The target is phosphoglycolate phosphatase from Rhodospirillales, an enzyme that removes the phosphate from 2-phosphoglycolate.

Target sequence: MCTLIFDLDGTLIDSLPDVVAASNRLLAEAGRRSIDRAEGAAMVGEGAAPLIERLFEATGDPAEAAEVPALVERFVGFYRDHPADETIIYPGVIETLEALAAHHVPMGICTNKPHEMSMLVMAALGLDRFFSSVIGGGAISVKKPDPAHLLAVVEAMGADPETCVFVGDSPTDVETARRADIPVIAVSYGYSRVPPTELGADCLIDHFADLLPALDRGMGPCRAILRSPDI

The starting binder is a nanobody, numbered sequentially along its chain: QVQLAETGGGLVQPGGARTLSCAASESISKFIVMGWYRQAPGKPRELVAEIWGKSYKRYGDSLKGRFTISRDNAANTVNLQMNNLAPEDTALYYCNAARLYDGQVLAYWGQGTQVTVSS

In silico complex, binder last:
Amino acid sequence: MCTLIFDLDGTLIDSLPDVVAASNRLLAEAGRRSIDRAEGAAMVGEGAAPLIERLFEATGDPAEAAEVPALVERFVGFYRDHPADETIIYPGVIETLEALAAHHVPMGICTNKPHEMSMLVMAALGLDRFFSSVIGGGAISVKKPDPAHLLAVVEAMGADPETCVFVGDSPTDVETARRADIPVIAVSYGYSRVPPTELGADCLIDHFADLLPALDRGMGPCRAILRSPDI
Amino acid sequence: QVQLAETGGGLVQPGGARTLSCAASESISKFIVMGWYRQAPGKPRELVAEIWGKSYKRYGDSLKGRFTISRDNAANTVNLQMNNLAPEDTALYYCNAARLYDGQVLAYWGQGTQVTVSS
């Protein structure tokens, strides 16, 4: 009856320290200055190729379009070496996902993070056990904010879009959900370049543990989760 | 394993219509996307139409309005209705599908069916 799909970075996990570390190794190999965390936060969320383009533009001459695929592969190589060294799961995430699983709520992942890195990081953090379908960047020909990315996750789960709610942290997530005609809850603690109150989500929560009460108050097909536990 | 079989090609007169059908050897509900591509002689393969999930449709830029893609769950097919055909639509038309299996996206292609619009 209720199906949840989540963004990964900035929603479930704070991956920025490891993304910045891998970025800085790529930049060092290219003879460029390092970036800091604040710069990194402004660059993530739209996939690896935009990240590479922003890294190179911020640190010198832009990367040539023909070079970007190879640079993405090099970045992924650096990231693969240390995928979860500093990455943490946000407070309340594990407990909330366990409660949702206990109520038999199907869960999936829709992320622009490179697909193989998404799988690796989730396995390293023990998150993979919660999600029946994961589609990351590059696994299919489209990515957020294209609604086809979210709808592909819904289909892979065997779910009906009318029973789905998307949870994310960025303008990209809200746009994706809106274009897919799926309700969206935003978290305020992620990597949004836009103030969280201006995201235009159907609901904004400050802590992941607030997800269950938010669903109960007004998310249609998910409204009764807290009232009808199914053990 | 998964096989896609196209039917409905052949010779058609200008202004005519034709429906292409793609049958899958497994349930089409297992695919996250199904669609049609075409390749005319001397040109790269190009998207004609695709359907993501149950109902989200996308079309090639110049084909919108003349071509319609649909799923037929009962027949287990994905169909392409082509109207007002012109010689420029002469091409080999391929069915394409993808699914998520064991953490990987797997893509499948049919052998193609020729559509020839006479001049």

The target site combines a helix face (Pro147 to Ala156), a strand (Ser133 to Ile135), the loop between them, and nearby His115 and Met119. It is largely nonpolar, with acidic groups at Asp146 and Glu155. All structures and binding outcomes here are computed, not measured.

Initially, binder Ile32, Trp52, Tyr56 and Leu100 cover the helix, Val105 rests on the loop, and Gly103 hydrogen-bonds through its backbone to target His115. Binder Lys54 and Arg71 form salt bridges with target Glu155, as Arg58 does with target Asp146.

The first candidate has leucine in place of Phe31, asparagine in place of Gly53 and glycine in place of Arg58. With these replacements, the complex is predicted to be far less stable. No reliable binding pose emerges, so explanations are inferences: glycine cannot bridge to target Asp146, and asparagine may crowd target Leu151 and Glu155, which Gly53 only grazes.

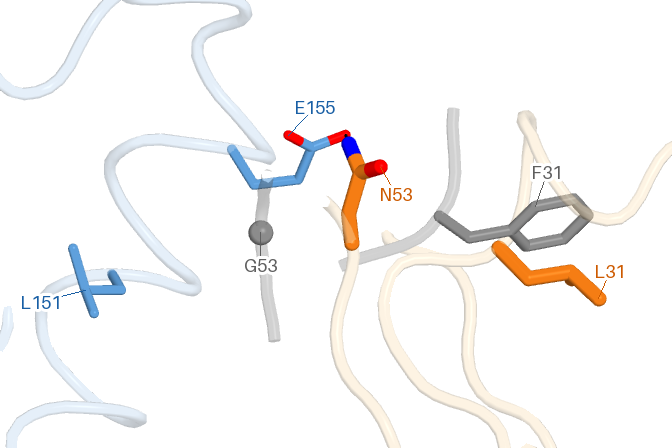
Asparagine in place of Gly53 and leucine in place of Phe31, with old side chains gray, new ones orange, and target Leu151 and Glu155 blue. In every panel, a dashed line is a polar contact in that particular model; a bond that most other predictions lack is treated as absent in the text.

The candidate with threonine in place of Gly53 and leucine in place of Arg58 is modelled as strongly affinity-lowering. Its placement is uncertain. Again position 53 grows while the charge facing target Asp146 disappears, so the effects cannot be separated.

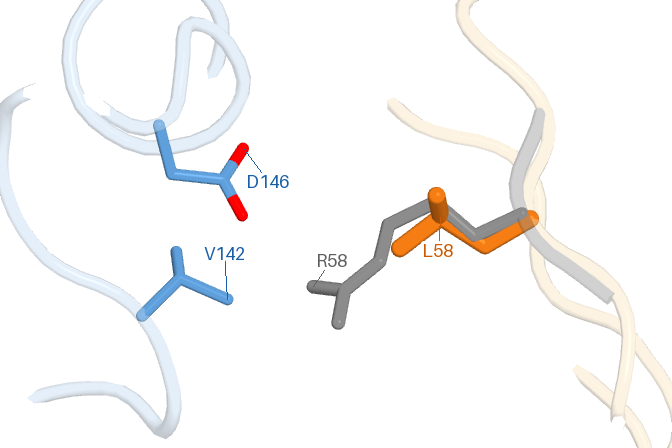
Leucine in place of Arg58, overlaid on the earlier pose beside target Val142 and Asp146.

Putting proline in place of Phe31, tyrosine in place of Trp52 and leucine in place of Tyr56 greatly reduces predicted affinity. The original rings at 52 and 56 cover a nonpolar patch including target Ile140, Pro147 and Ala148. Smaller side chains may fit it poorly, or proline may distort CDR1, the first binding loop, but no dependable structure settles this.

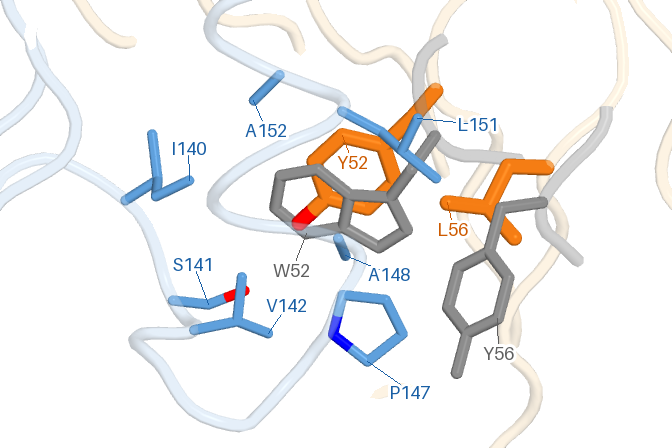
Tyrosine in place of Trp52 and leucine in place of Tyr56, with target Ile140, Val142, Pro147 and Leu151.

Next come glycine in place of Tyr56 and isoleucine in place of both Leu100 and Val105. Versus the running best, still the starting design, this candidate is expected to bind far more weakly. It finds no convincing pose. Removing the ring from target Pro147, Ala148 and Leu151 is the most drastic change, though the isoleucines may also matter.

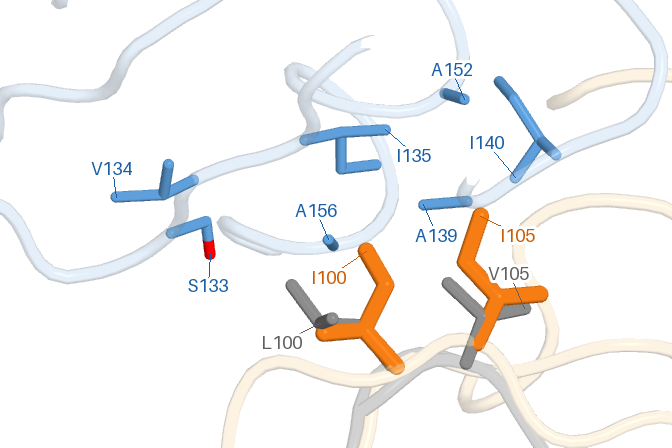
Isoleucine in place of Leu100 and Val105, overlaid on the earlier pose with target Ser133, Ala139, Ile140 and Ala156.

With histidine in place of Lys54 and glutamine in place of Tyr56, computed affinity is far lower. The geometry is unresolved, but mostly neutral histidine is probably a poorer partner for target Glu155, and glutamine offers the helix no aromatic face.

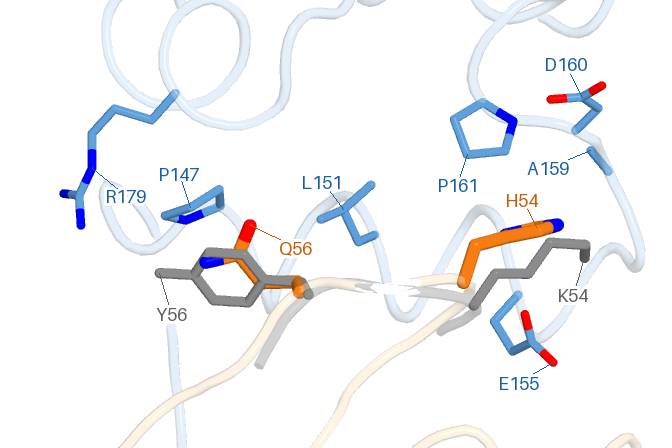
Histidine in place of Lys54 and glutamine in place of Tyr56, with target Pro147, Leu151 and Glu155.

If the binder acquires histidine in place of Phe31 and threonine in place of Ile32, the predicted complex is much less stable. The nanobody cannot be placed with confidence. Phe31 only brushes the target, whereas Ile32 lies against target Ala152 and Ala156, so added polarity at 32 is a plausible cause.

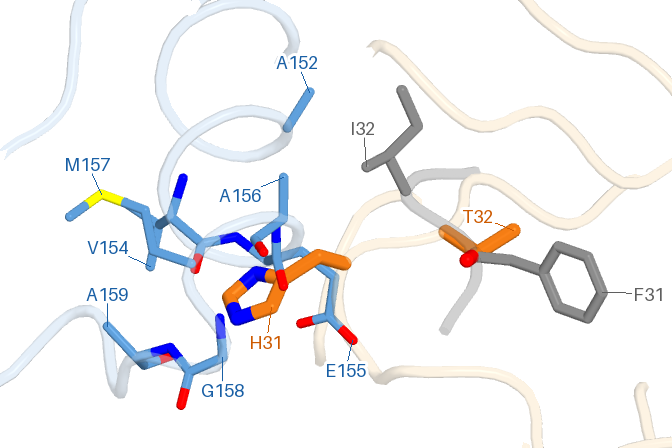
Histidine in place of Phe31 and threonine in place of Ile32, overlaid on the earlier pose with target Ala152, Glu155 and Ala156.

The candidate with leucine in place of Phe31 and isoleucine in place of Met34 is modelled as affinity-enhancing, and becomes the running best. The contacts do not explain the gain: position 31 still just grazes target Glu155, and neither residue at 34 steadily touches the target.

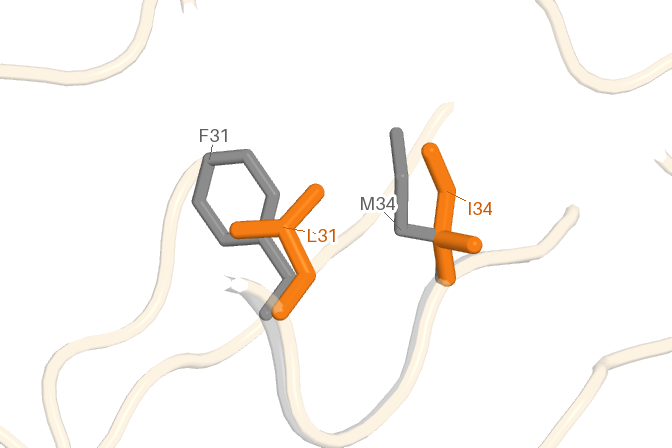
Leucine in place of Phe31 and isoleucine in place of Met34, with no target residue near enough to draw.

Introducing tyrosine in place of Trp52 and lysine in place of Gly103 reduces predicted affinity. Tyr52 gains a hydrogen bond to target Ser141 but gives up packing on Ile140 and Ala152. Lys103 keeps the backbone bond to target His115, lies against Met119 and hydrogen-bonds to the backbones of Asp128 and Phe131. Meanwhile, binder Lys54 loses its salt bridge. The losses apparently outweigh the gains, and the pair is dropped.

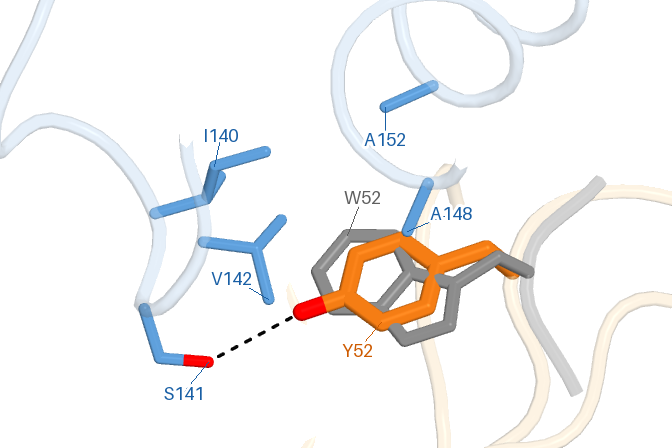
Tyrosine in place of Trp52, with target Ile140, Ser141, Val142, Ala148 and Ala152.

The next candidate carries leucine in place of Ile32 and valine in place of Lys54. Against the running best, it is predicted to be much the weaker binder. No trustworthy pose results. Valine cannot pair with target Glu155, and leucine's different branching may suit the helix less well.

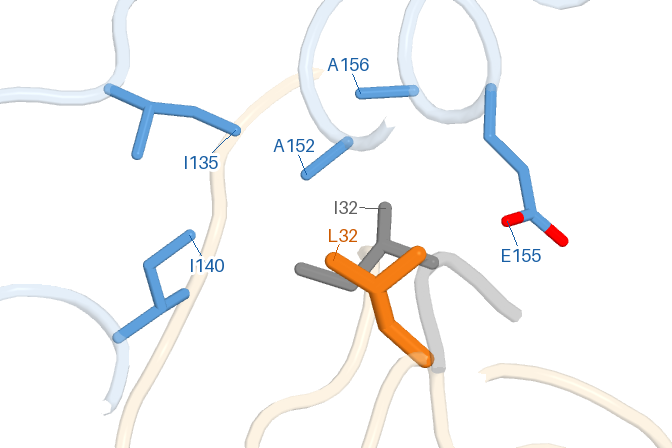
Leucine in place of Ile32, with target Ala152, Glu155 and Ala156.

With phenylalanine back in place of Leu31, glutamate in place of Leu100 and lysine in place of Gly103, computed affinity is far higher, and all three carry forward. Glu100 preserves the packing on target Ser133 and Ala156 while adding a hydrogen bond to Ser133, which leucine's side chain cannot make. Lys103 stretches over target Met119 and Val134 to bond with the backbones of Asp128 and Phe131. Both have a hydrocarbon stem for packing and a charged tip for polar partners.

Phe31 remains marginal, and binder Ile32 gains contact with target Glu155. Lys103 has now appeared in both a loss and a gain, so its company evidently matters, and no single replacement can take the credit.

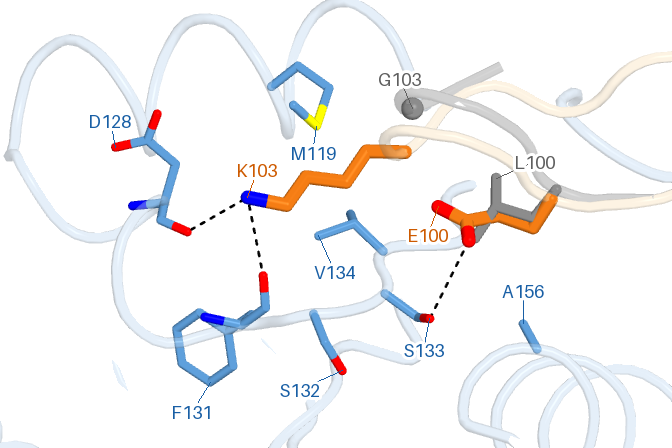
Glutamate in place of Leu100 and lysine in place of Gly103, with target Met119, Asp128, Phe131, Ser133 and Val134.

Given threonine in place of Trp52 and isoleucine in place of Tyr101, the complex is expected to be more stable, making this the running best. Thr52 leaves target Ile140 and Val142 and sits against Ala148, Leu151 and Ala152. Binder Arg58 gains a hydrogen bond to target Ser141, and binder Glu100 one to the backbone of target Val134. Removing the bulky ring may let neighbours settle, although position 101, with no steady contact before or after, could contribute indirectly.

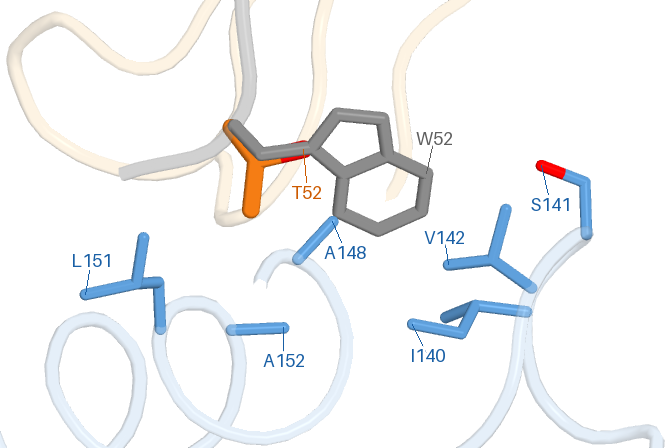
Threonine in place of Trp52, with target Ile140, Val142, Ala148, Leu151 and Ala152.

The candidate with leucine in place of Glu50 and lysine in place of Tyr56 is modelled as sharply affinity-lowering. Position 50 touches the target only lightly either way. Lys56 retains target Leu151 but loses Pro147 and Ala148. Binder Lys54 loses its salt bridge and Arg58 its hold on target Ser141 and Val142; a new hydrogen bond from binder Asn96 to Ser141 seems insufficient compensation.

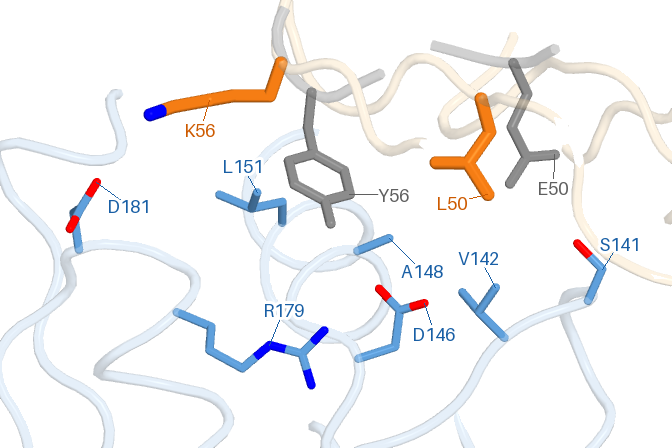
Leucine in place of Glu50 and lysine in place of Tyr56, with target Ser141, Val142, Ala148 and Leu151.

Putting lysine in place of Arg58 and serine in place of Lys103 greatly reduces predicted affinity. Lys58 trades target Ser141 and Val142 for a salt bridge with Asp146. Ser103 still contacts target His115, Met119 and Val134 but appears too short to reach Asp128 and Phe131. Binder Glu100 also loses its hydrogen bonds to the strand. A new salt bridge, it seems, need not repay a lost network.

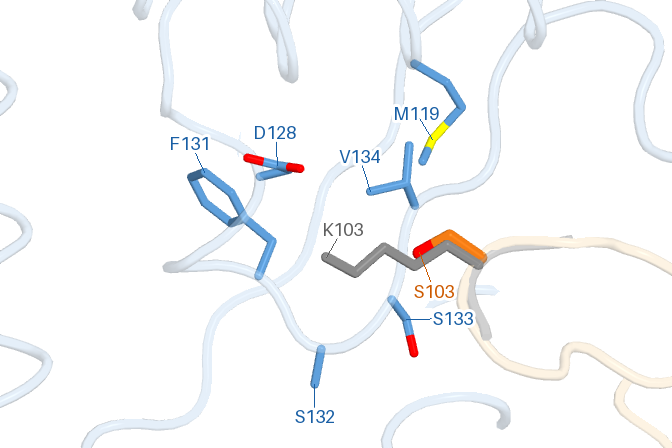
Serine in place of Lys103, with target Met119, Asp128, Phe131 and Val134.

Now take valine in place of Gly53 and tyrosine in place of Arg58. Versus the running best, this candidate is expected to bind far more weakly. It has no well-defined pose. Valine may crowd the helix, and tyrosine may fail to reproduce arginine's contacts with target Ser141 and Val142.

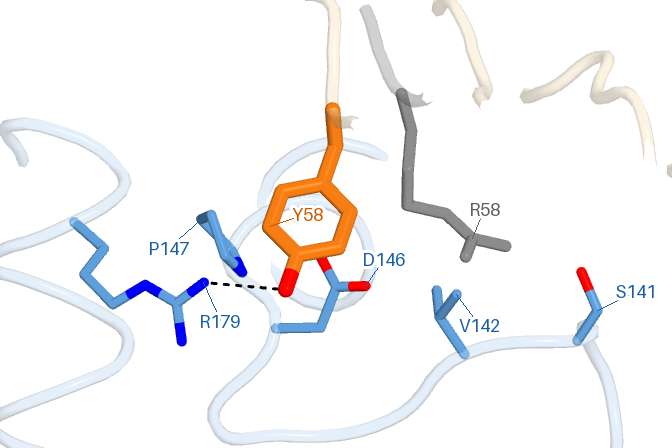
Tyrosine in place of Arg58, with target Ser141, Val142 and Asp146.

The best design overall has isoleucine in place of Met34, threonine in place of Trp52, glutamate in place of Leu100, isoleucine in place of Tyr101 and lysine in place of Gly103. Its interface is confidently modelled, and it is predicted to bind far better than the start.

Final sequence: QVQLAETGGGLVQPGGARTLSCAASESISKFIVIGWYRQAPGKPRELVAEITGKSYKRYGDSLKGRFTISRDNAANTVNLQMNNLAPEDTALYYCNAAREIDKQVLAYWGQGTQVTVSS

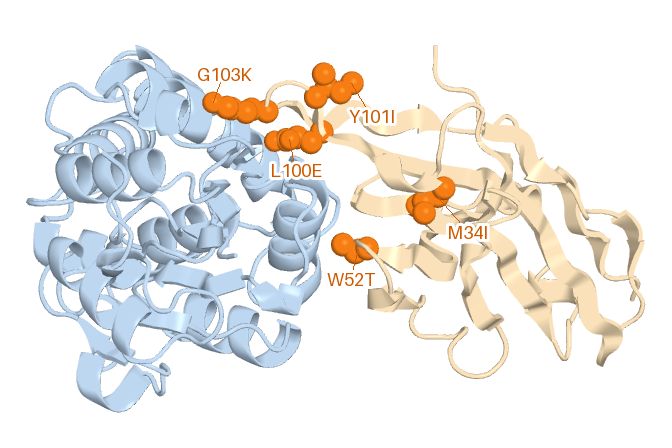
The final complex, with the target pale blue, the binder pale orange and side chains that differ from the start as orange spheres.

Against the target helix, the predictions favor nonpolar Ile32, compact Thr52 and aromatic Tyr56 on the binder, with a positive Lys54 facing target Glu155. Along the target loop, they favor binder Arg58 for hydrogen bonding and Val105 for nonpolar packing. Around the strand, they favor long side chains with polar tips, binder Glu100 and Lys103, which reach the target's backbone. They disfavor designs that remove the ring at 56 or the charge at 54, replace Ile32 or Arg58, enlarge Gly53 or shorten Lys103, though each warning rests on replacements made in combination.